# Side-chain swaps in a minibinder against enoyl-CoA hydratase

An arginine reaches out from a loop of the target, with a lysine next to it and a patch of hydrophobic side chains on the strands nearby. The target is enoyl-CoA hydratase from Colwelliaceae, possibly a single domain of it, and the binder is an 80-residue helical miniprotein. All structures here come from models, and their effects on binding are predicted, not measured.

Target sequence: MSEKLVVGAKASLKKSFSDQDVRKFAEVSEDANPIHLDEAAASESIFKQRVVHGALVSSLFSAILGCDLPGQGTIFLGQTVSFKAPVFLNEEIEASVEVMSIHPKRAIVTFKLLALNPQGKVVIEGEAKVMALKHLI

Starting binder: SNNVTKKDFIILMEQVEEDLLNIVDEYKSGEIKTKQELIDELSEVLEHMAAVMAQQPQFGKLGEKMAKEILKKVAEKLNA

This is the structural model for those sequences.
Amino acid sequence: MSEKLVVGAKASLKKSFSDQDVRKFAEVSEDANPIHLDEAAASESIFKQRVVHGALVSSLFSAILGCDLPGQGTIFLGQTVSFKAPVFLNEEIEASVEVMSIHPKRAIVTFKLLALNPQGKVVIEGEAKVMALKHLI
Amino acid sequence: SNNVTKKDFIILMEQVEEDLLNIVDEYKSGEIKTKQELIDELSEVLEHMAAVMAQQPQFGKLGEKMAKEILKKVAEKLNA
Repeated sequence: MSEKLVVGAKASLKKSFSDQDVRKFAEVSEDANPIHLDEAAASESIFKQRVVHGALVSSLFSAILGCDLPGQGTIFLGQTVSFKAPVFLNEEIEASVEVMSIHPKRAIVTFKLLALNPQGKVVIEGEAKVMALKHLI
Repeated sequence: SNNVTKKDFIILMEQVEEDLLNIVDEYKSGEIKTKQELIDELSEVLEHMAAVMAQQPQFGKLGEKMAKEILKKVAEKLNA
């Protein structure tokens, strides 16, 4: 792939999270908080239903950065995220990354991170910094 | 997960080497004016080298060998 990264380049991924996905993540992460797993407990919460782990939703950014834009060879240097709204089971989330800046002398790229629910509401926003392979700059 | 090949790992380490050596050149030319600024620039790139190596433990021995060679070259350039 010989395409060059440019400011404003964007890639996205759509995914919904099933009961099975949430249970698998709880097992692997050890985050078994009843708000994710137990309908009765979640119905008593401020959200009134089960919610997907924020960390599970945010993992979509790692998938896009490592597999798509910039893709293979990307080294994650850091990430910040803010959780703006709950994500419910089976709700289709669109996660996107957008090139905001490219360091003038190094292959260091800053991305804007955004995740939207089907109503277009921001559920996650943030920023990532990566090292890309130099031929992409 | 990041699927970095051995070729890509070598390229990334060589990118770090080039950045470090360029910083030394900028210091010797006066573009980087103070020792503190030099230390700050080198430290940032060394942190990036550490990230490349830490995220690719399958290349640990290669990474250690390359890092030693890189640091030797940087030291030689500073003393030249």

That arginine is R106, and the target's K105, K129 and K134 add more positive charge. Its I75, L77, I108, M131 and L133 form the hydrophobic patch. The binder lays helices 1 and 2 across this surface. Each design is built from, and compared with, the best one so far, called the working design. Swaps always refer to binder residues.

## H48E

H48, in helix 2, rests against the target's L77, I108 and M131. With glutamate here, predicted affinity increases. E48 keeps those contacts and adds a salt bridge to R106, while the binder's E41 loses its bridge to that arginine. Glutamate probably suits this border because its methylenes can lie on the patch while its carboxylate reaches the charge. H48E enters the working design.

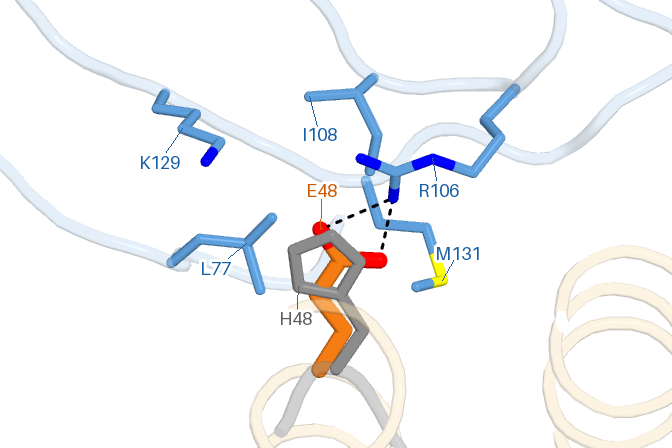
H48E beside the target's L77, R106, I108, K129 and M131, with the old side chain gray, the new one orange and target residues blue. Only one of the repeated predictions is pictured each time, with dashes for its possible hydrogen bonds; a bond that most other predictions lack is treated as absent in the text.

## S29N and E48I

S29, in helix 1, has no lasting target contact, whereas E48 touches the patch and pairs with R106. The design underperforms in silico. N29 stays clear of the target, and I48 keeps the hydrophobic contacts without the salt bridge. The binder's E44 also loses R106, and V52 leaves M131, though I23 and E41 pick up R106. The lost charge is the likelier cause, but the swaps are not separated here.

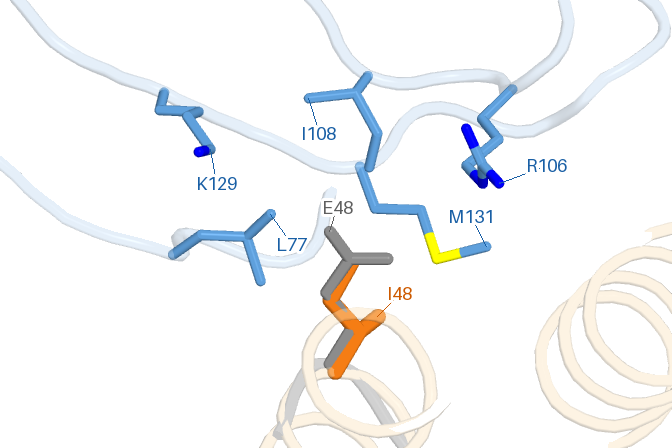
E48I with the target's L77, R106, I108, K129 and M131.

## Q15M and E31P

Q15, in helix 1, hydrogen-bonds to the target backbone at A132 and K134 and lies against L133 and K134. E31, in a loop, pairs with K105. The predicted effect is strongly negative, and the binder has no reliable placement. Methionine cannot replace the amide's hydrogen bonds, and proline removes a charge while constraining the loop. Either could be responsible.

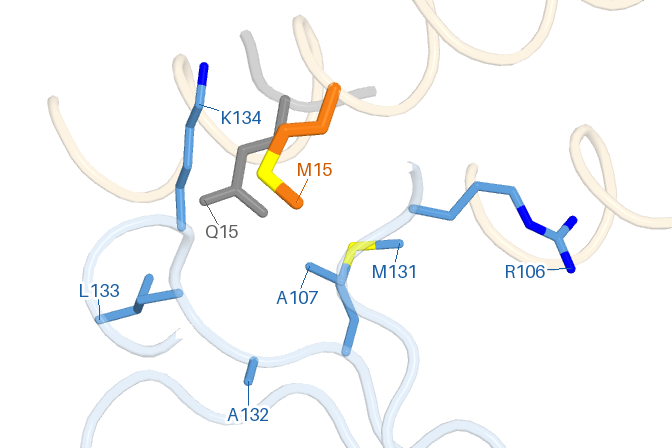
Q15M near the target's R106, M131, A132, L133 and K134.

## E26D

E26, in helix 1, forms a salt bridge with the target's K105. Predicted affinity is essentially unchanged by the shorter acid. D26 makes the same bridge, presumably because the flexible lysine can adjust. The working design keeps E26.

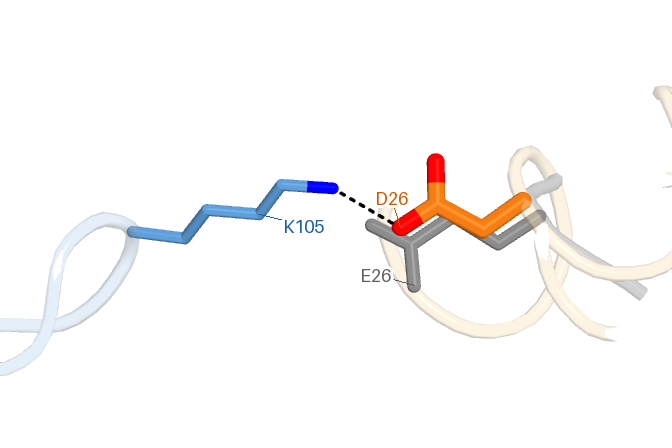
E26D and the target's K105.

## D8E, E44L and V45L

D8, in helix 1, touches the target's L133. In helix 2, E44 pairs with R106 and K129, and V45 leans on R106. Together the swaps are computed to be highly unfavorable, leaving the docking uncertain. Leucine at 44 takes an acid away from a basic area, a plausible cost, though the longer side chains at 8 and 45 may contribute.

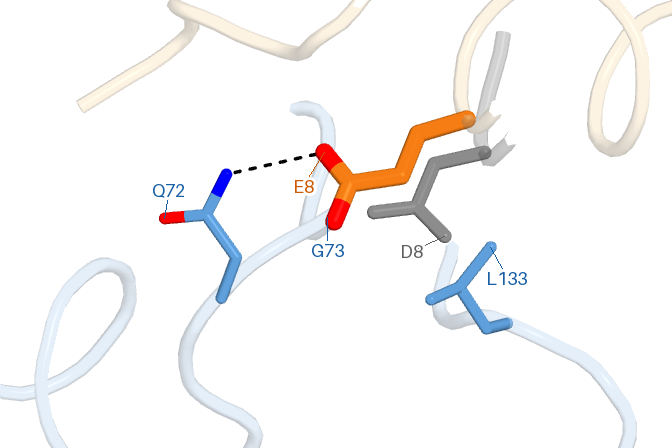
D8E beside the target's Q72, G73 and L133.

## D8I and M53R

D8 sits against L133, while M53, in helix 2, makes no regular contact with the target. This pair outperforms the working design in silico. I8 only grazes G73 and L133, and R53 remains off the interface. The binder's E26 settles against K105, while V4 and I11 loosen from G73 and L133. Removing an acid beside a leucine may help, but the contacts do not clearly explain the gain. Both swaps carry forward.

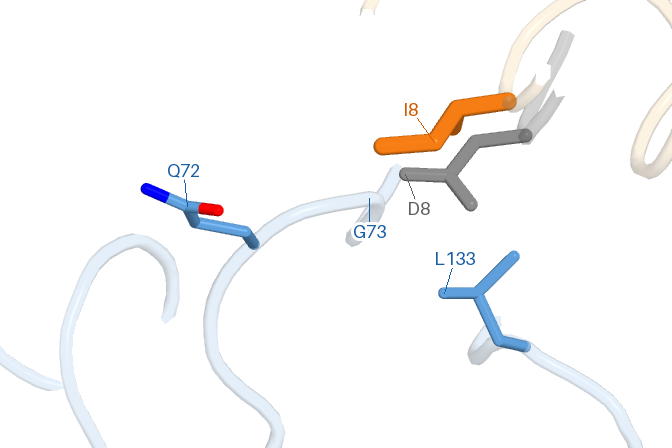
D8I with the target's Q72, G73 and L133.

## E48I

E48 still spans the hydrophobic patch and R106. When isoleucine is the only swap, predicted affinity decreases. I48 contacts L77, I108 and M131, but neither it nor E44 pairs with R106, and the binder's V16 and E26 fit less closely. I23 and E41 again engage the arginine, evidently without compensating. This suggests that position 48 benefits from charge as well as hydrophobic contact.

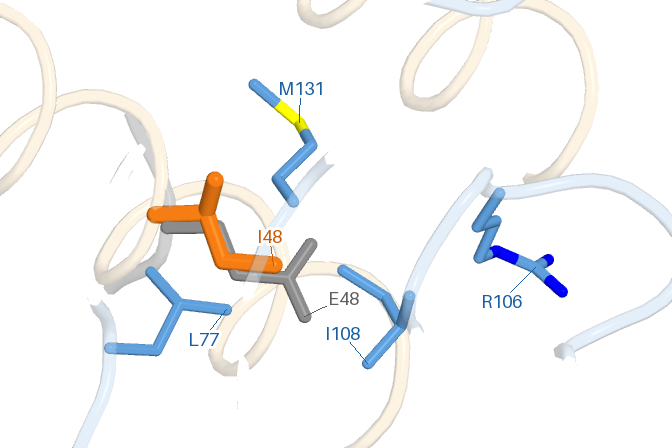
E48I among the target's L77, R106, I108 and M131.

## I8Y and V45D

I8 brushes the target's G73 and L133, and V45 rests on R106. The design underperforms badly in silico, and the model cannot place it with confidence. Tyrosine may be too large at 8. Alternatively, aspartate, a poor helix former, may be a bad substitute for valine's nonpolar surface, even near an arginine.

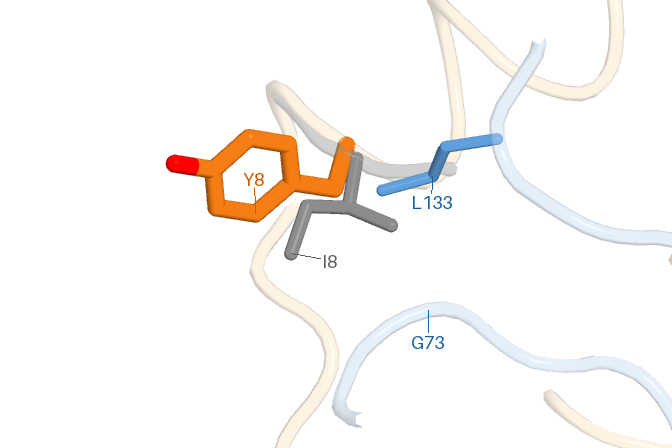
I8Y near the target's G73 and L133, with the variant laid onto the earlier design's pose.

## V52W

V52, in helix 2, fits against the target's I75 and M131. Predicted affinity decreases sharply with tryptophan, and no dependable binding mode emerges. The indole probably needs more room than this spot offers, so V52 stays.

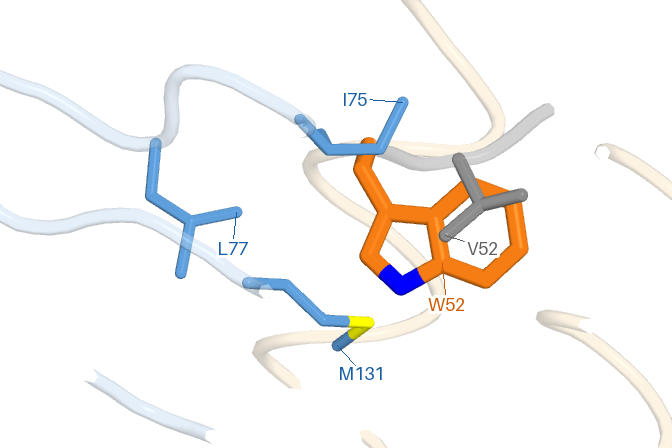
V52W beside the target's I75, L77 and M131.

## D19P

D19, in helix 1, contacts the target's R106 and pairs with K134. Proline is computed to be very unfavorable, with no convincing arrangement of the complex. It removes both the charge and a backbone hydrogen-bond donor in mid-helix, so a lost bridge and a distorted helix are both possible causes.

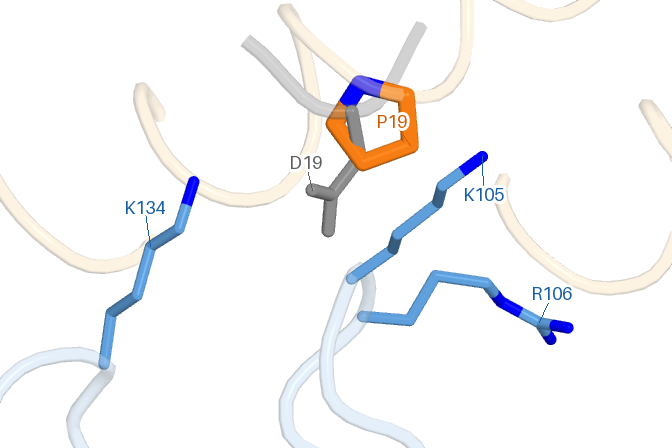
D19P with the target's K105, R106 and K134.

## Q56H

Q56, in the loop after helix 2, makes glancing contact with the target's I75. The predicted effect of histidine is positive. H56 touches I75 just as lightly, but the binder's Q55 now lies against I75, and V52 lets go of M131. The benefit may come indirectly, from a shift at the end of the helix. Q56H joins the working design.

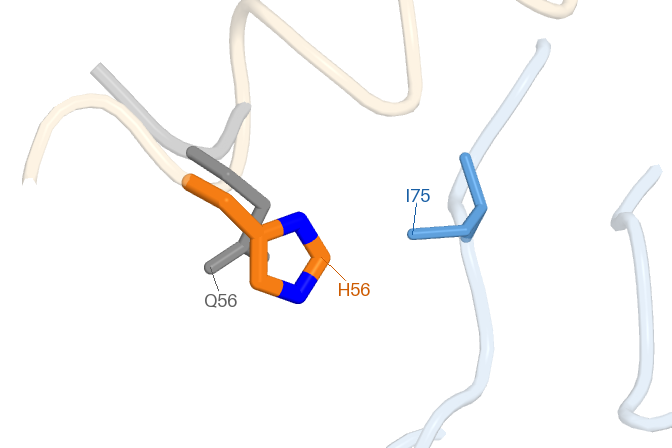
Q56H and the target's I75.

## L12H

L12, in helix 1, nestles among the target's I75, M131 and L133. With histidine, predicted affinity decreases steeply. H12 keeps these neighbors and even hydrogen-bonds to the G73 backbone. The binder's I8 and V52 gain contact, but V16 leaves M131, Q55 leaves I75, and D19 loses its bridge to K134. A polar ring in this greasy spot probably costs more than the hydrogen bond repays.

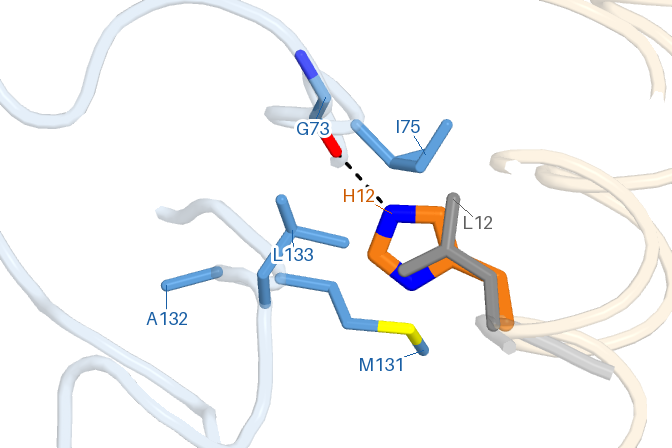
L12H among the target's G73, I75, M131, A132 and L133.

## E18Q, E26P and H56N

In helix 1, E18 pairs with the target's K134 and E26 with K105, while H56 skims I75. The combination is computed to be strongly unfavorable. Q18 and P26 lose their target contacts, and N56 still skims I75. V52 regains M131, but the binder's E31 loses K105 too. Proline may disturb the helix end and the loop after it, although this design cannot apportion the loss.

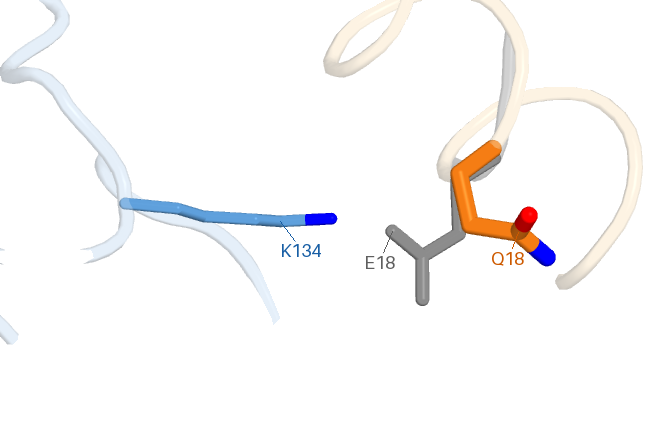
E18Q and the target's K134.

## I11T, E26D and G60P

I11, in helix 1, is at the edge of contact with the target's L133. E26 pairs with K105, and G60, in helix 3, is off the interface. Predicted affinity increases. T11 sits more firmly on L133, D26 keeps the bridge, and P60 makes no lasting contact. Since E26D alone was neutral earlier, the closer fit at 11 or a stiffer backbone at 60 seems the likelier source. All three are kept.

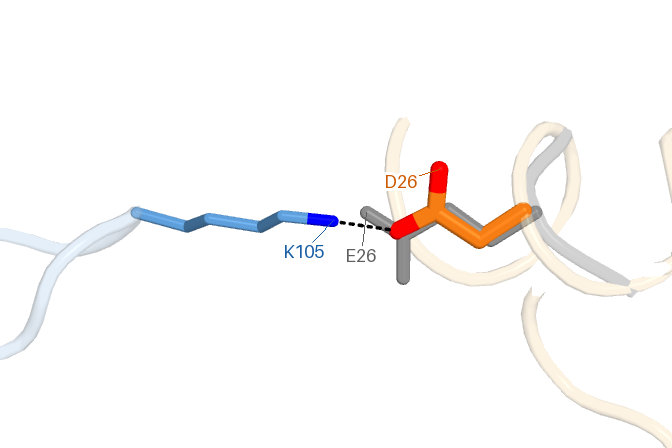
E26D beside the target's K105.

## V4L

V4, at the start of helix 1, lightly touches the target's Q72. Leucine performs about equally in silico. Its contact with Q72 is just as marginal, so the extra carbon apparently finds little to cover. V4 remains.

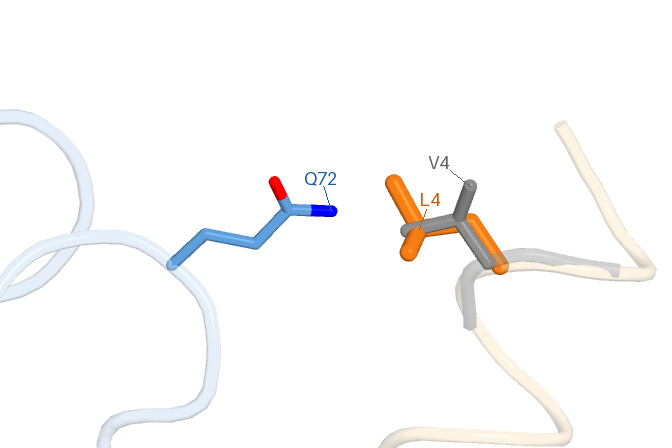
V4L and the target's Q72.

## E18D

E18 forms a salt bridge with the target's K134. The predicted effect of aspartate is neutral. D18 only just reaches the lysine and loses the bridge, which hints that this pairing contributes little. The working design retains E18.

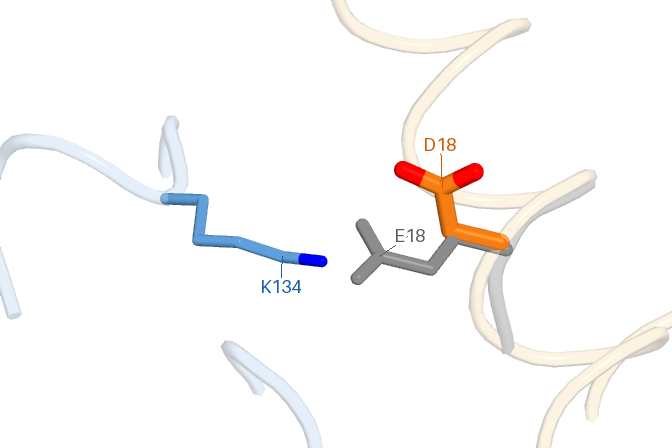
E18D with the target's K134.

## I8E, E48H and K73R

I8 now lies against the target's Q72, E48 joins the patch to R106, and the binder's K73, in helix 3, has no regular target contact. The design underperforms by a wide margin in silico. E8 adds a hydrogen bond to Q72, and R73 stays away from the target. H48 keeps L77 and I108 but loses M131 and the bridge, and E41 replaces E44 on R106. Reversing H48E probably accounts for some of the loss, and an acid at 8 may add to it.

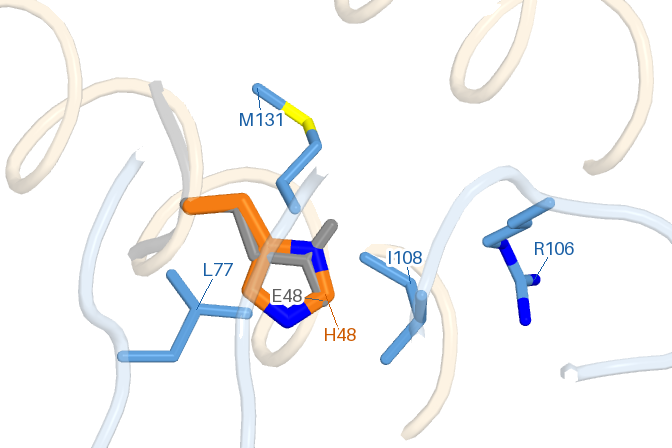
E48H beside the target's L77, R106, I108 and M131.

## E18Q

This swap removes only the charge with which E18 pairs to K134. Predicted affinity holds about steady, although Q18 has no lasting target contact. The bridge again looks dispensable, which points to E26P or H56N in the earlier triple swap. E18Q is not adopted.

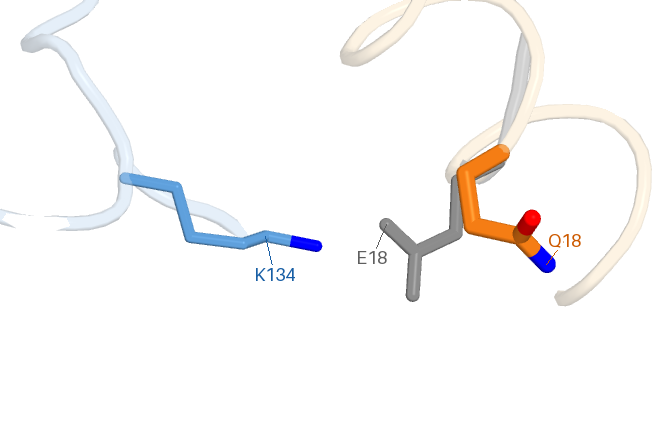
E18Q near the target's K134.

## E18Y

Tyrosine replaces E18, the partner of the target's K134. The predicted effect is negative, and Y18 merely brushes the lysine. Aspartate and glutamine lost the bridge without a penalty, so the bulky ring may be the problem, though the contacts do not show why.

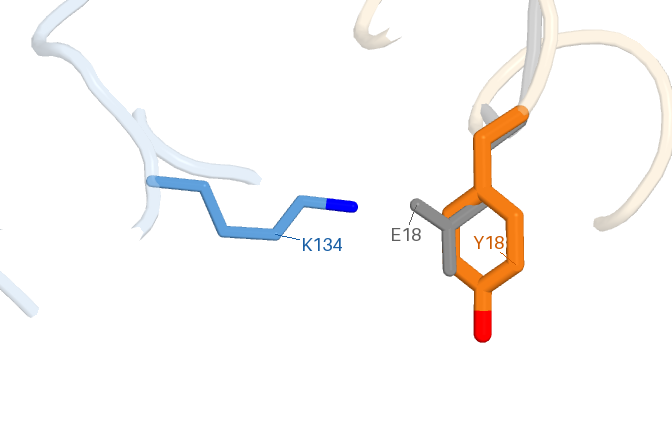
E18Y beside the target's K134.

## The resulting binder

The best design carries D8I, I11T, E26D, H48E, M53R, Q56H and G60P. It far outperforms the starting binder in silico, and its interface is modelled with confidence.

Final binder: SNNVTKKIFITLMEQVEEDLLNIVDDYKSGEIKTKQELIDELSEVLEEMAAVRAQHPQFPKLGEKMAKEILKKVAEKLNA

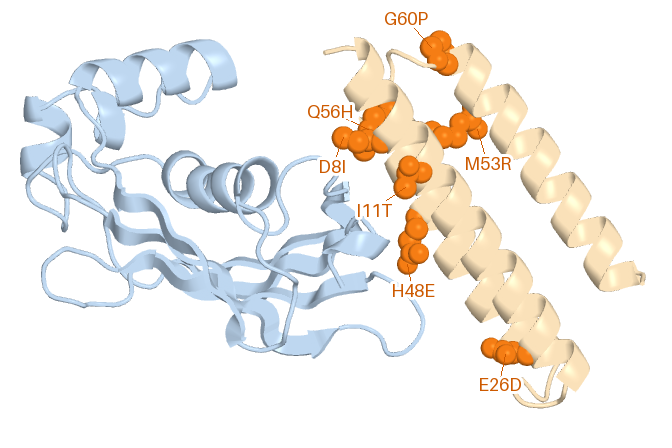
The whole final complex, with the target pale blue, the binder pale orange and side chains that differ from the start as orange spheres.

## What this target wants

The predictions favor modestly sized hydrophobic side chains on the patch, with leucine at binder position 12 against I75, M131 and L133, and valine at 52 against I75. Beside it they favor acids, most clearly glutamate at 48, which both covers the patch and pairs with R106. The binder's E44 and D19 engage R106, K129 and K134, and either acid at 26 serves K105 alongside E31. Its Q15 and Q55 hydrogen-bond to the target backbone, though their value is not isolated.

At the rim, the predictions favor histidine at 56 and tolerate leucine at 4 and aspartate or glutamine at 18. They favor I8 with R53, and T11 with D26 and P60, only as groups. They argue against histidine at 12, tryptophan at 52, tyrosine at 18, isoleucine or histidine at 48, and proline in the middle of helix 1.